The target was small ribosomal subunit protein bS6 from Candidatus Roizmanbacteria.

Target sequence: MTQTNLDAYEIVFITKDKDSKALETMTDLISEFGGKIEKKDSWGVKKFYFPIKKEIQGAYFNCFFSLQKSNLKALTKKLDYSENLLRFLLLKVNK

Starting nanobody, numbered sequentially along its chain: QVQLQESGGGLVQAGGSLRLSCTASGRTFSNIDMGWFRQAPGKEREFVATVDPNGKYTDYADSVKGRFTISRDNAKNTVYLQMNSLKPEDTAVYYCAAFNLLYPSLDSNLMYWGQGTQVTVSS

All structures and binding effects described here were computed, and none was measured.

The first mutant combined N31T and L101V. In the binder, N31 of CDR1 had rested on the target's L89, while L101 of CDR3 had packed against the target's I14 and I52 and hydrogen-bonded through its backbone to Y60. With both mutations made, predicted binding went down. The mutant could not be placed on the target reliably, so there were no new contacts to interpret, and neither mutation could be blamed alone. The starting design remained the baseline.

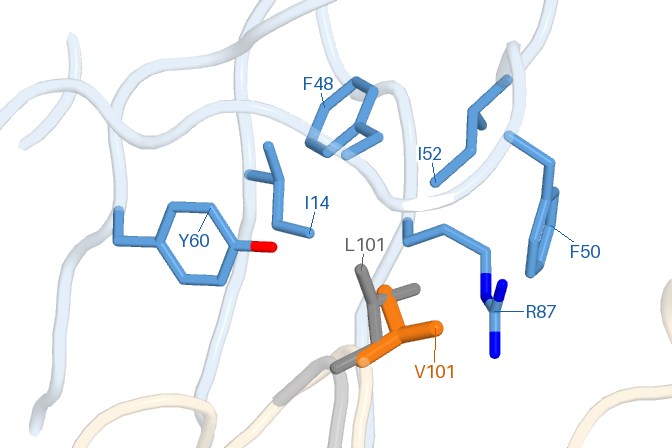
L101V near the target's I14, I52 and Y60, with the old side chain in gray, the new one in orange and target residues in blue. Each close-up shows one of several predicted models, with close polar atoms joined by dashes; a bond that most other predictions lack is treated as absent in the text.

F99Y added a hydroxyl to a CDR3 ring that had lain against the target's Y49 and F50. In this baseline, the mutation appeared unfavorable to predicted binding and was not kept. Again no dependable binding pose emerged, which left the cost of so small a chemical change unexplained.

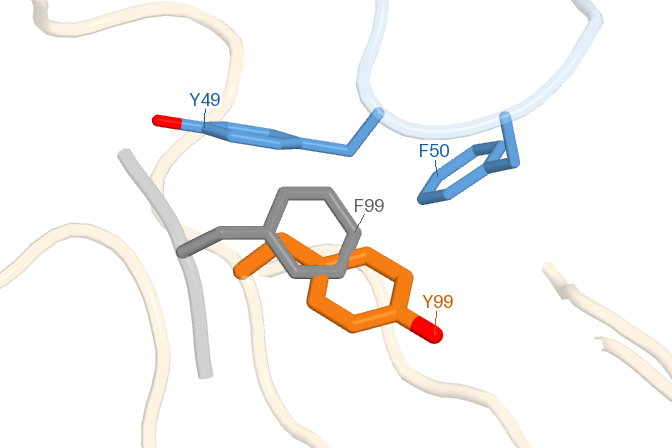
F99Y beside the target's Y49 and F50.

L110T and M111V came together in CDR3, where L110 had only grazed the target's Y49 and M111 had packed against it. The predicted outcome was essentially no change in affinity, and the baseline stood. T110 made no lasting contact, but V111 still reached Y49. A shorter hydrophobic side chain was apparently enough to cover this edge of the interface.

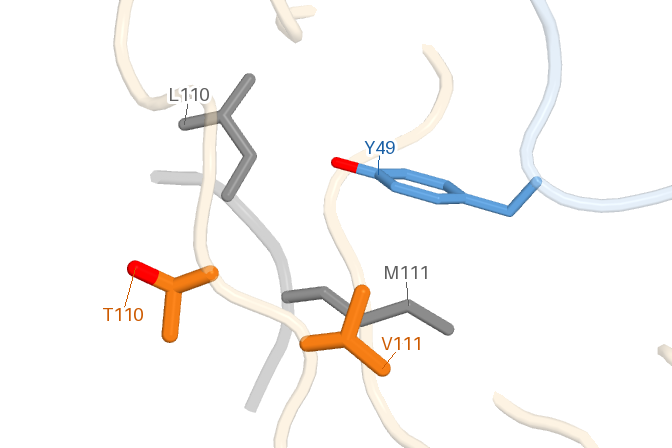
M111V and L110T with the target's Y49.

Y57R replaced a CDR2 tyrosine that had leaned on the target's R87. With this mutation, predicted binding went up, and the mutant became the baseline. R57 kept the R87 contact, added F88, and hydrogen-bonded to the target's backbone at L79, S82 and L85. Elsewhere, the binder's D52 and L102 picked up R87, and its D33 picked up F50. Backbone carbonyls often lie exposed where a helix ends, and arginine probably had the reach and the hydrogen-bond donors to engage them together.

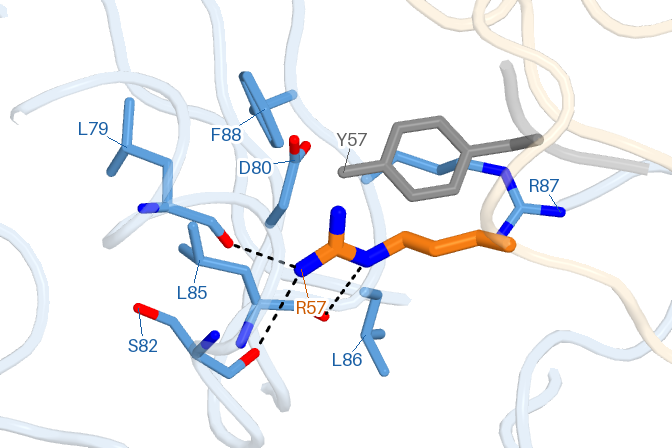
Y57R among the target's L79, S82, L85, R87 and F88.

Y103F removed the hydroxyl from a CDR3 tyrosine that, in the new baseline, sat against the target's L89 and L91. The mutation seemed inconsequential for predicted binding and was not adopted. F103 touched the same leucines, although the binder's K56 lost its packing on the target's D80. In this pose the ring, more than the hydroxyl, was probably doing the work.

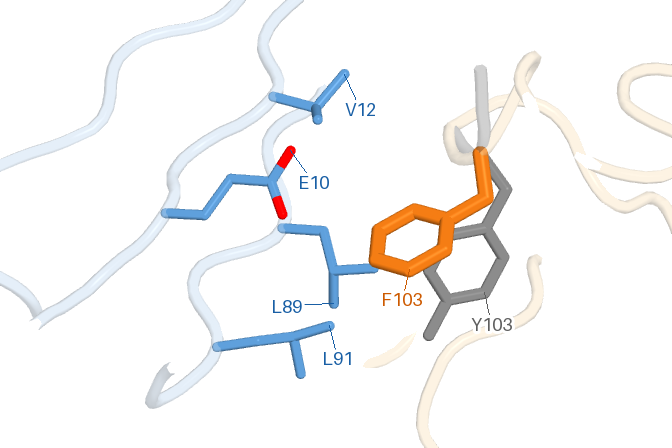
Y103F near the target's E10, L89 and L91.

D33N neutralized a CDR1 aspartate that had formed a salt bridge with the target's R87 and touched F50. The predicted outcome was a large loss of affinity, so D33 stayed. The mutant had no trustworthy pose. Asparagine is almost the same size and shape as aspartate, so the missing negative charge opposite R87 was the likeliest cause.

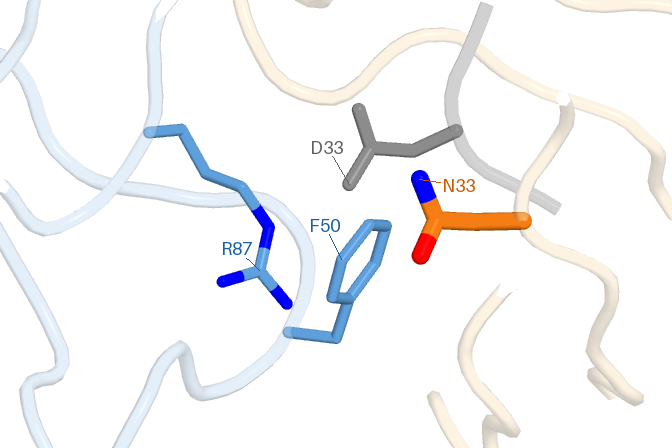
D33N with the target's F50 and R87.

The next mutant paired K56R in CDR2 with L102F in CDR3. K56 had touched the target's D80, and L102 had sat on the strand residues V12, I14, R87, F88 and L89. Modelled binding rose, and both mutations entered the baseline. R56 formed a salt bridge with D80, while F102 covered the same patch as the leucine. The binder's Y103 shifted from the target's L91 toward W43 and hydrogen-bonded to E10. Better charge pairing and fuller coverage of a largely hydrophobic surface were both plausible reasons, and this mutant could not separate them.

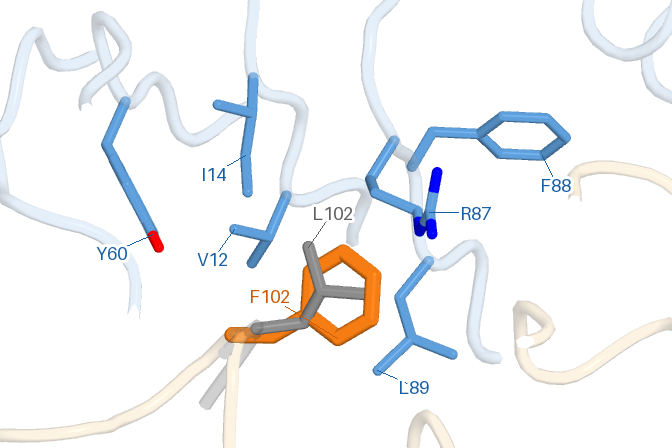
L102F over the target's V12, I14, R87, F88 and L89.

L101N put a polar residue in place of the CDR3 leucine, which by now packed against the target's I14, F48, I52 and R87 and kept its backbone hydrogen bond to Y60. It appeared to make little difference to predicted binding, and the leucine was retained. N101 lost the packing but preserved the hydrogen bond. This suggested that the main chain mattered more here than the side chain, despite its many neighbors.

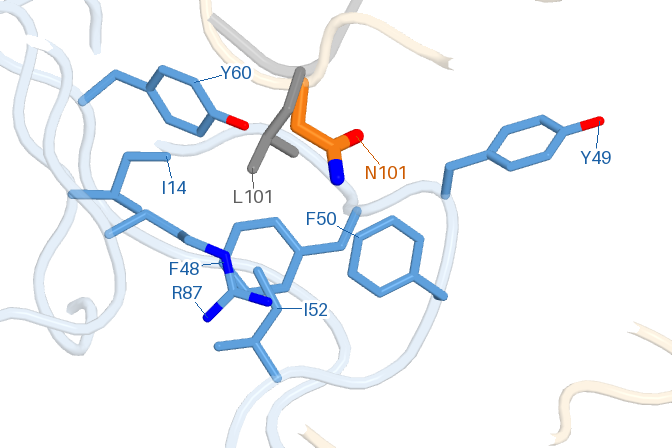
L101N amid the target's I14, F48, I52, Y60 and R87.

R57N shortened the CDR2 arginine that bonded to the target's backbone at L79, S82 and L85, packed on R87, and lay near the like-charged K53. The prediction was a loss of affinity, and the baseline was unchanged. N57 held only the R87 contact, and the binder's N31 slipped off the target's L89. Asparagine can donate hydrogen bonds but was presumably too short to make these, which seemed to outweigh any relief from charge repulsion.

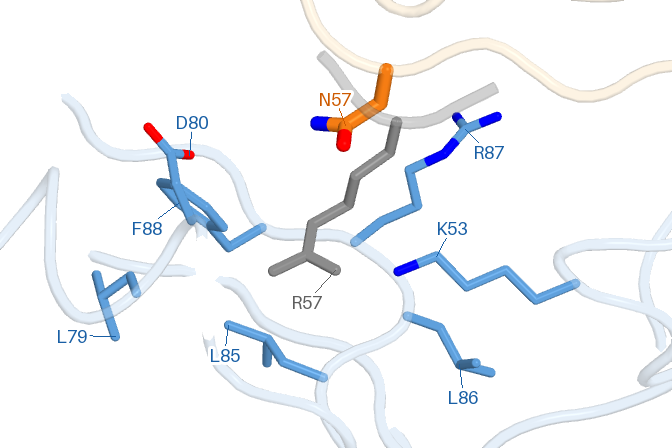
R57N near the target's K53, L79, L85 and R87.

F99G stripped away the CDR3 ring that lay on the target's Y49 and F50. Predicted binding fell, and the mutation was dropped. G99 had no persistent contact, though the binder's F37 and M111 now touched F50. They evidently did not replace an aromatic ring against this aromatic loop, and glycine may also have loosened CDR3.

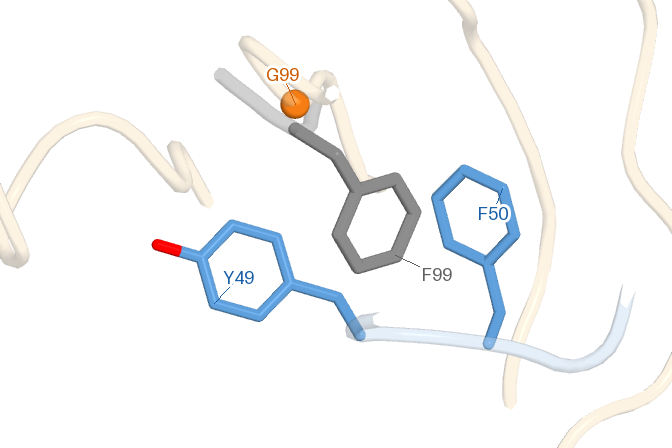
F99G beside the target's Y49 and F50.

D33G and R57L were then made together. D33 in CDR1 had touched the target's F50 and paired with R87, while R57 in CDR2 had bonded to the backbone of L79, S82 and L85. The pair appeared strongly unfavorable to predicted binding and was discarded. No credible pose was found. Neither new side chain could supply the old polar interactions, and the result agreed with the earlier single mutations at both positions, although each one's share was unknown.

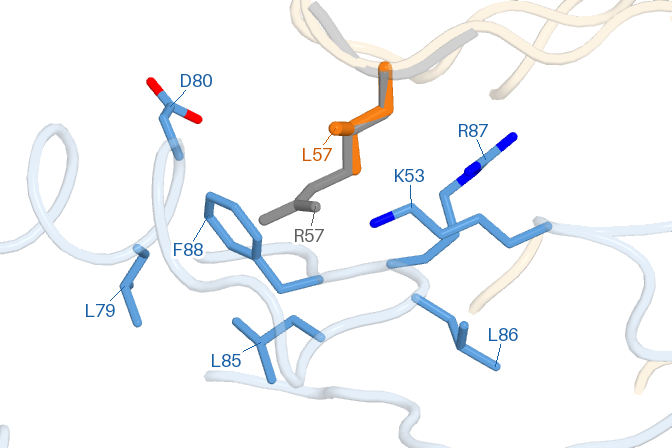
R57L, with the mutant laid onto the earlier design's pose, near the target's L79, L85 and R87.

T50P altered a CDR2 threonine that rested on the target's F50. The computed outcome was lower affinity, so the threonine stayed. P50 still touched F50, but the binder's N31, D52 and R56 lost packing on the target's L89, R87 and D80, respectively. Proline restricts the backbone and lacks an amide hydrogen, so it may have distorted the segment that positions CDR2.

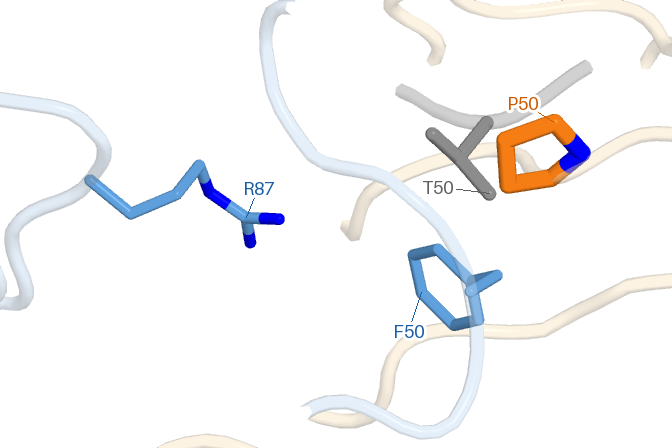
T50P with the target's F50 and R87.

N54Y and L101W introduced larger aromatic residues in CDR2 and CDR3. N54 had hydrogen-bonded to the target's D80, and L101 had occupied its site among I14, F48, I52 and R87. Predicted binding stayed about where it was, and so did the baseline. Y54 traded D80 for packing on F88 and L89 and a hydrogen bond to the target's L90 backbone. W101 left I14, reached Y49 and F50, and kept the backbone bond to Y60. The extra bulk seemed to be accommodated without net benefit, though opposing effects could have cancelled.

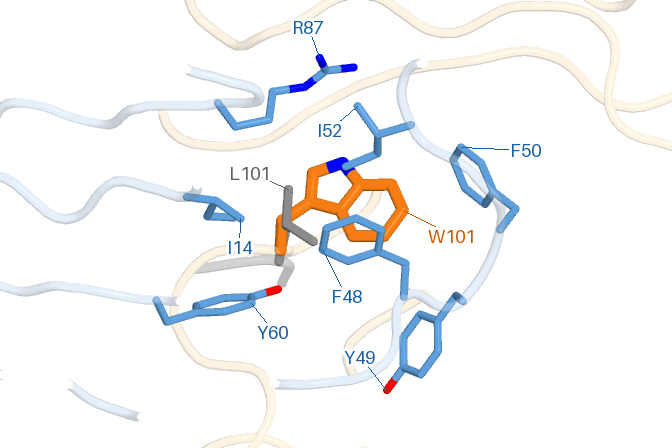
L101W amid the target's F48, Y49, F50, I52 and Y60.

D52Y exchanged a CDR2 aspartate that had packed against the target's R87 for a tyrosine. The mutation seemed to weaken predicted binding and was not carried forward. Y52 both packed on R87 and hydrogen-bonded to it, but the binder's N31, D33 and F47 lost contact with the target's L89, F50 and P51, respectively. New contacts elsewhere, including a salt bridge from R57 to the target's D80, did not compensate. The ring may have crowded the site while also removing negative charge near R87.

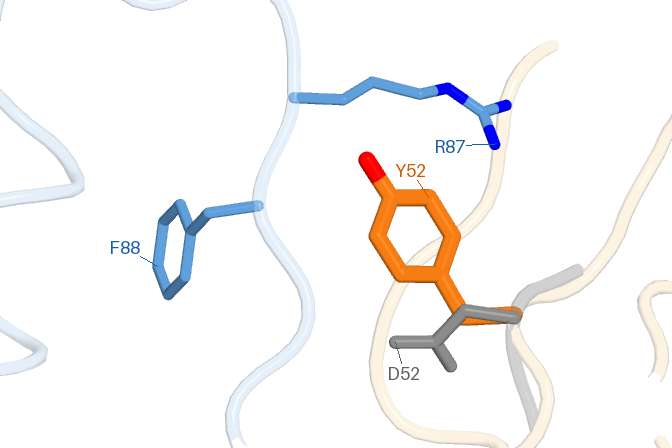
D52Y near the target's R87 and F88, with the old binder laid onto the new pose.

L101V and F102G shrank adjacent CDR3 residues. L101 had packed around the target's I14, F48, I52 and R87 and bonded to Y60, while F102 had covered V12, I14 and R87 through L89. The predicted result was a loss of affinity, leaving the baseline in place. V101 touched only I14 and lacked the Y60 bond, G102 merely brushed V12 and W43, and the binder's Y103 lost its bond to E10. Given the earlier tolerance at position 101, removing the F102 ring was a reasonable suspect, but valine could also have disturbed the loop's backbone.

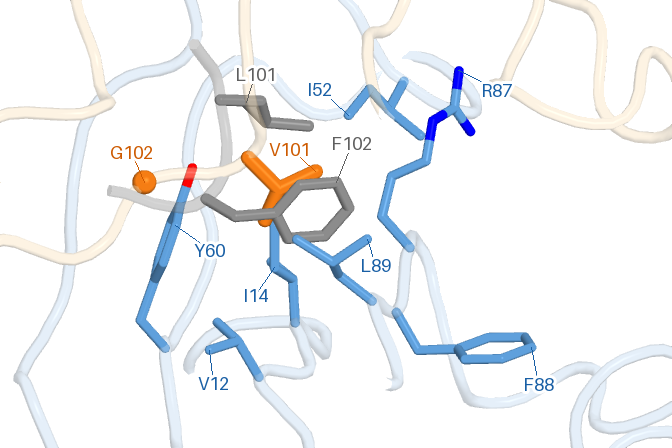
L101V and F102G by the target's V12, I14, Y60, R87 and L89.

F99Y was tried again, now in a baseline carrying R56, R57 and F102, where F99 still lay against the target's Y49 and F50. This time predicted binding went up, and the mutant became the baseline. Y99 packed on F50, and the binder's F37 and P53 gained contacts with the target's F50 and L89, while its D33 and F47 lost F50 and P51. These shifts did not clearly explain the gain. The opposite result in the starting design showed that a mutation's predicted effect could depend on the rest of the binder.

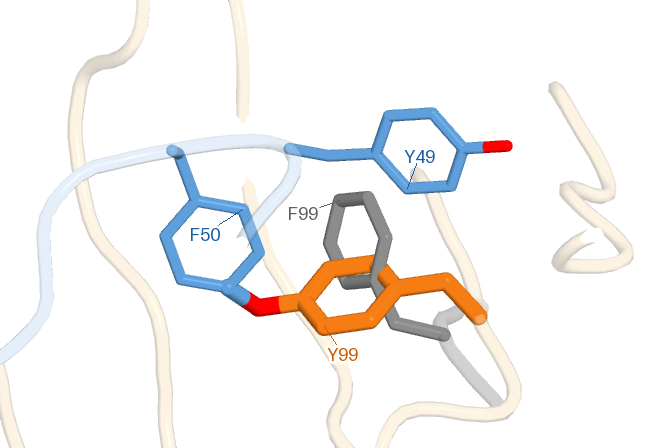
F99Y against the target's Y49 and F50.

D59T replaced a CDR2 aspartate that had packed on the target's I52, hydrogen-bonded to the backbone of K53 and formed a salt bridge with R87. It appeared unfavorable to predicted binding, and D59 was kept. T59 held no stable contact, and the binder's F37, D52 and R56 lost packing as well. A neutral threonine probably could not link the target's loop and R87 as the carboxylate had.

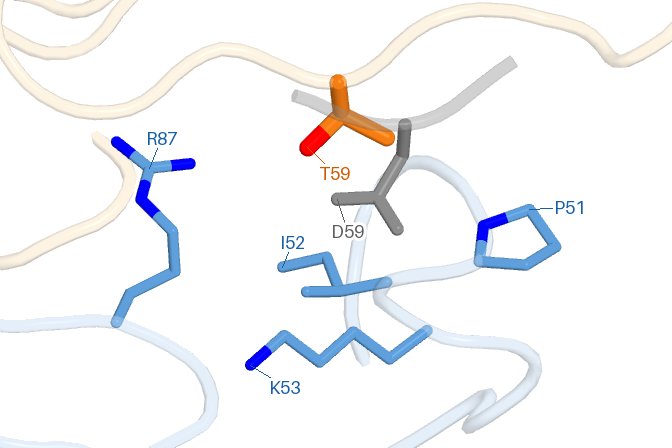
D59T near the target's I52, K53 and R87.

D33E lengthened the CDR1 acid that formed a salt bridge with the target's R87. The predicted outcome was a gain of affinity, and the mutation joined the baseline. E33 preserved the bridge and packed against both F50 and R87, while the binder's D62 gained a salt bridge with the target's K54. Unlike asparagine, glutamate retained the charge, and its extra methylene probably allowed a closer fit.

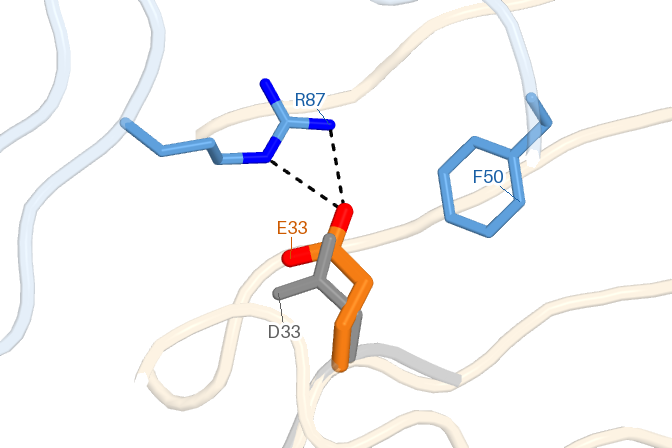
D33E with the target's F50 and R87.

N31T and I32Y changed neighboring CDR1 residues. N31 had rested on the target's L89 and L91, whereas I32 had made no consistent contact. With the pair in place, modelled binding increased, giving a new baseline. T31 touched the same leucines, Y32 remained off the target, and the binder's N54 gained a hydrogen bond to the target's D80. Threonine's methyl group may have suited the leucines, or tyrosine may have steadied the loop, but the contacts did not settle which mutation helped.

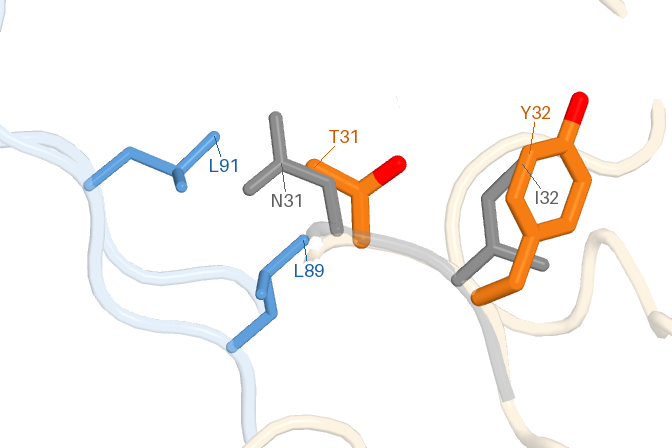
N31T and I32Y near the target's L89 and L91.

That mutant was the best design overall. It carried N31T, I32Y, D33E, K56R, Y57R, F99Y and L102F, had a confidently modelled interface, and was predicted to bind far better than the starting nanobody.

Final sequence: QVQLQESGGGLVQAGGSLRLSCTASGRTFSTYEMGWFRQAPGKEREFVATVDPNGRRTDYADSVKGRFTISRDNAKNTVYLQMNSLKPEDTAVYYCAAYNLFYPSLDSNLMYWGQGTQVTVSS

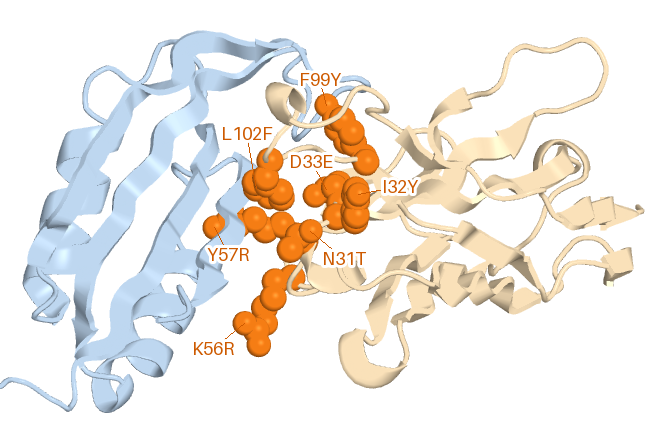
The final complex, with the target in pale blue, the binder in pale orange and side chains that differ from the start as orange spheres.

Taken together, the predictions favored a binder that met the target's R87 with acidic side chains: glutamate at 33, aspartate at 59 and aspartate nearby at 52. They favored arginine at 57 to reach the target's backbone around L79 to L85. Aromatic rings suited binder position 99, against the target's Y49 and F50, and position 102, over V12, I14 and L89, although F102 arrived together with R56, which paired with the target's D80. Binder positions 101, 103 and 111 tolerated some variation, and the tolerated changes at 101 all kept its backbone bond to the target's Y60. The predictions argued against neutralizing the binder's acids around R87, shortening R57, replacing its rings with glycine, or placing proline at 50 or a bulky ring at 52.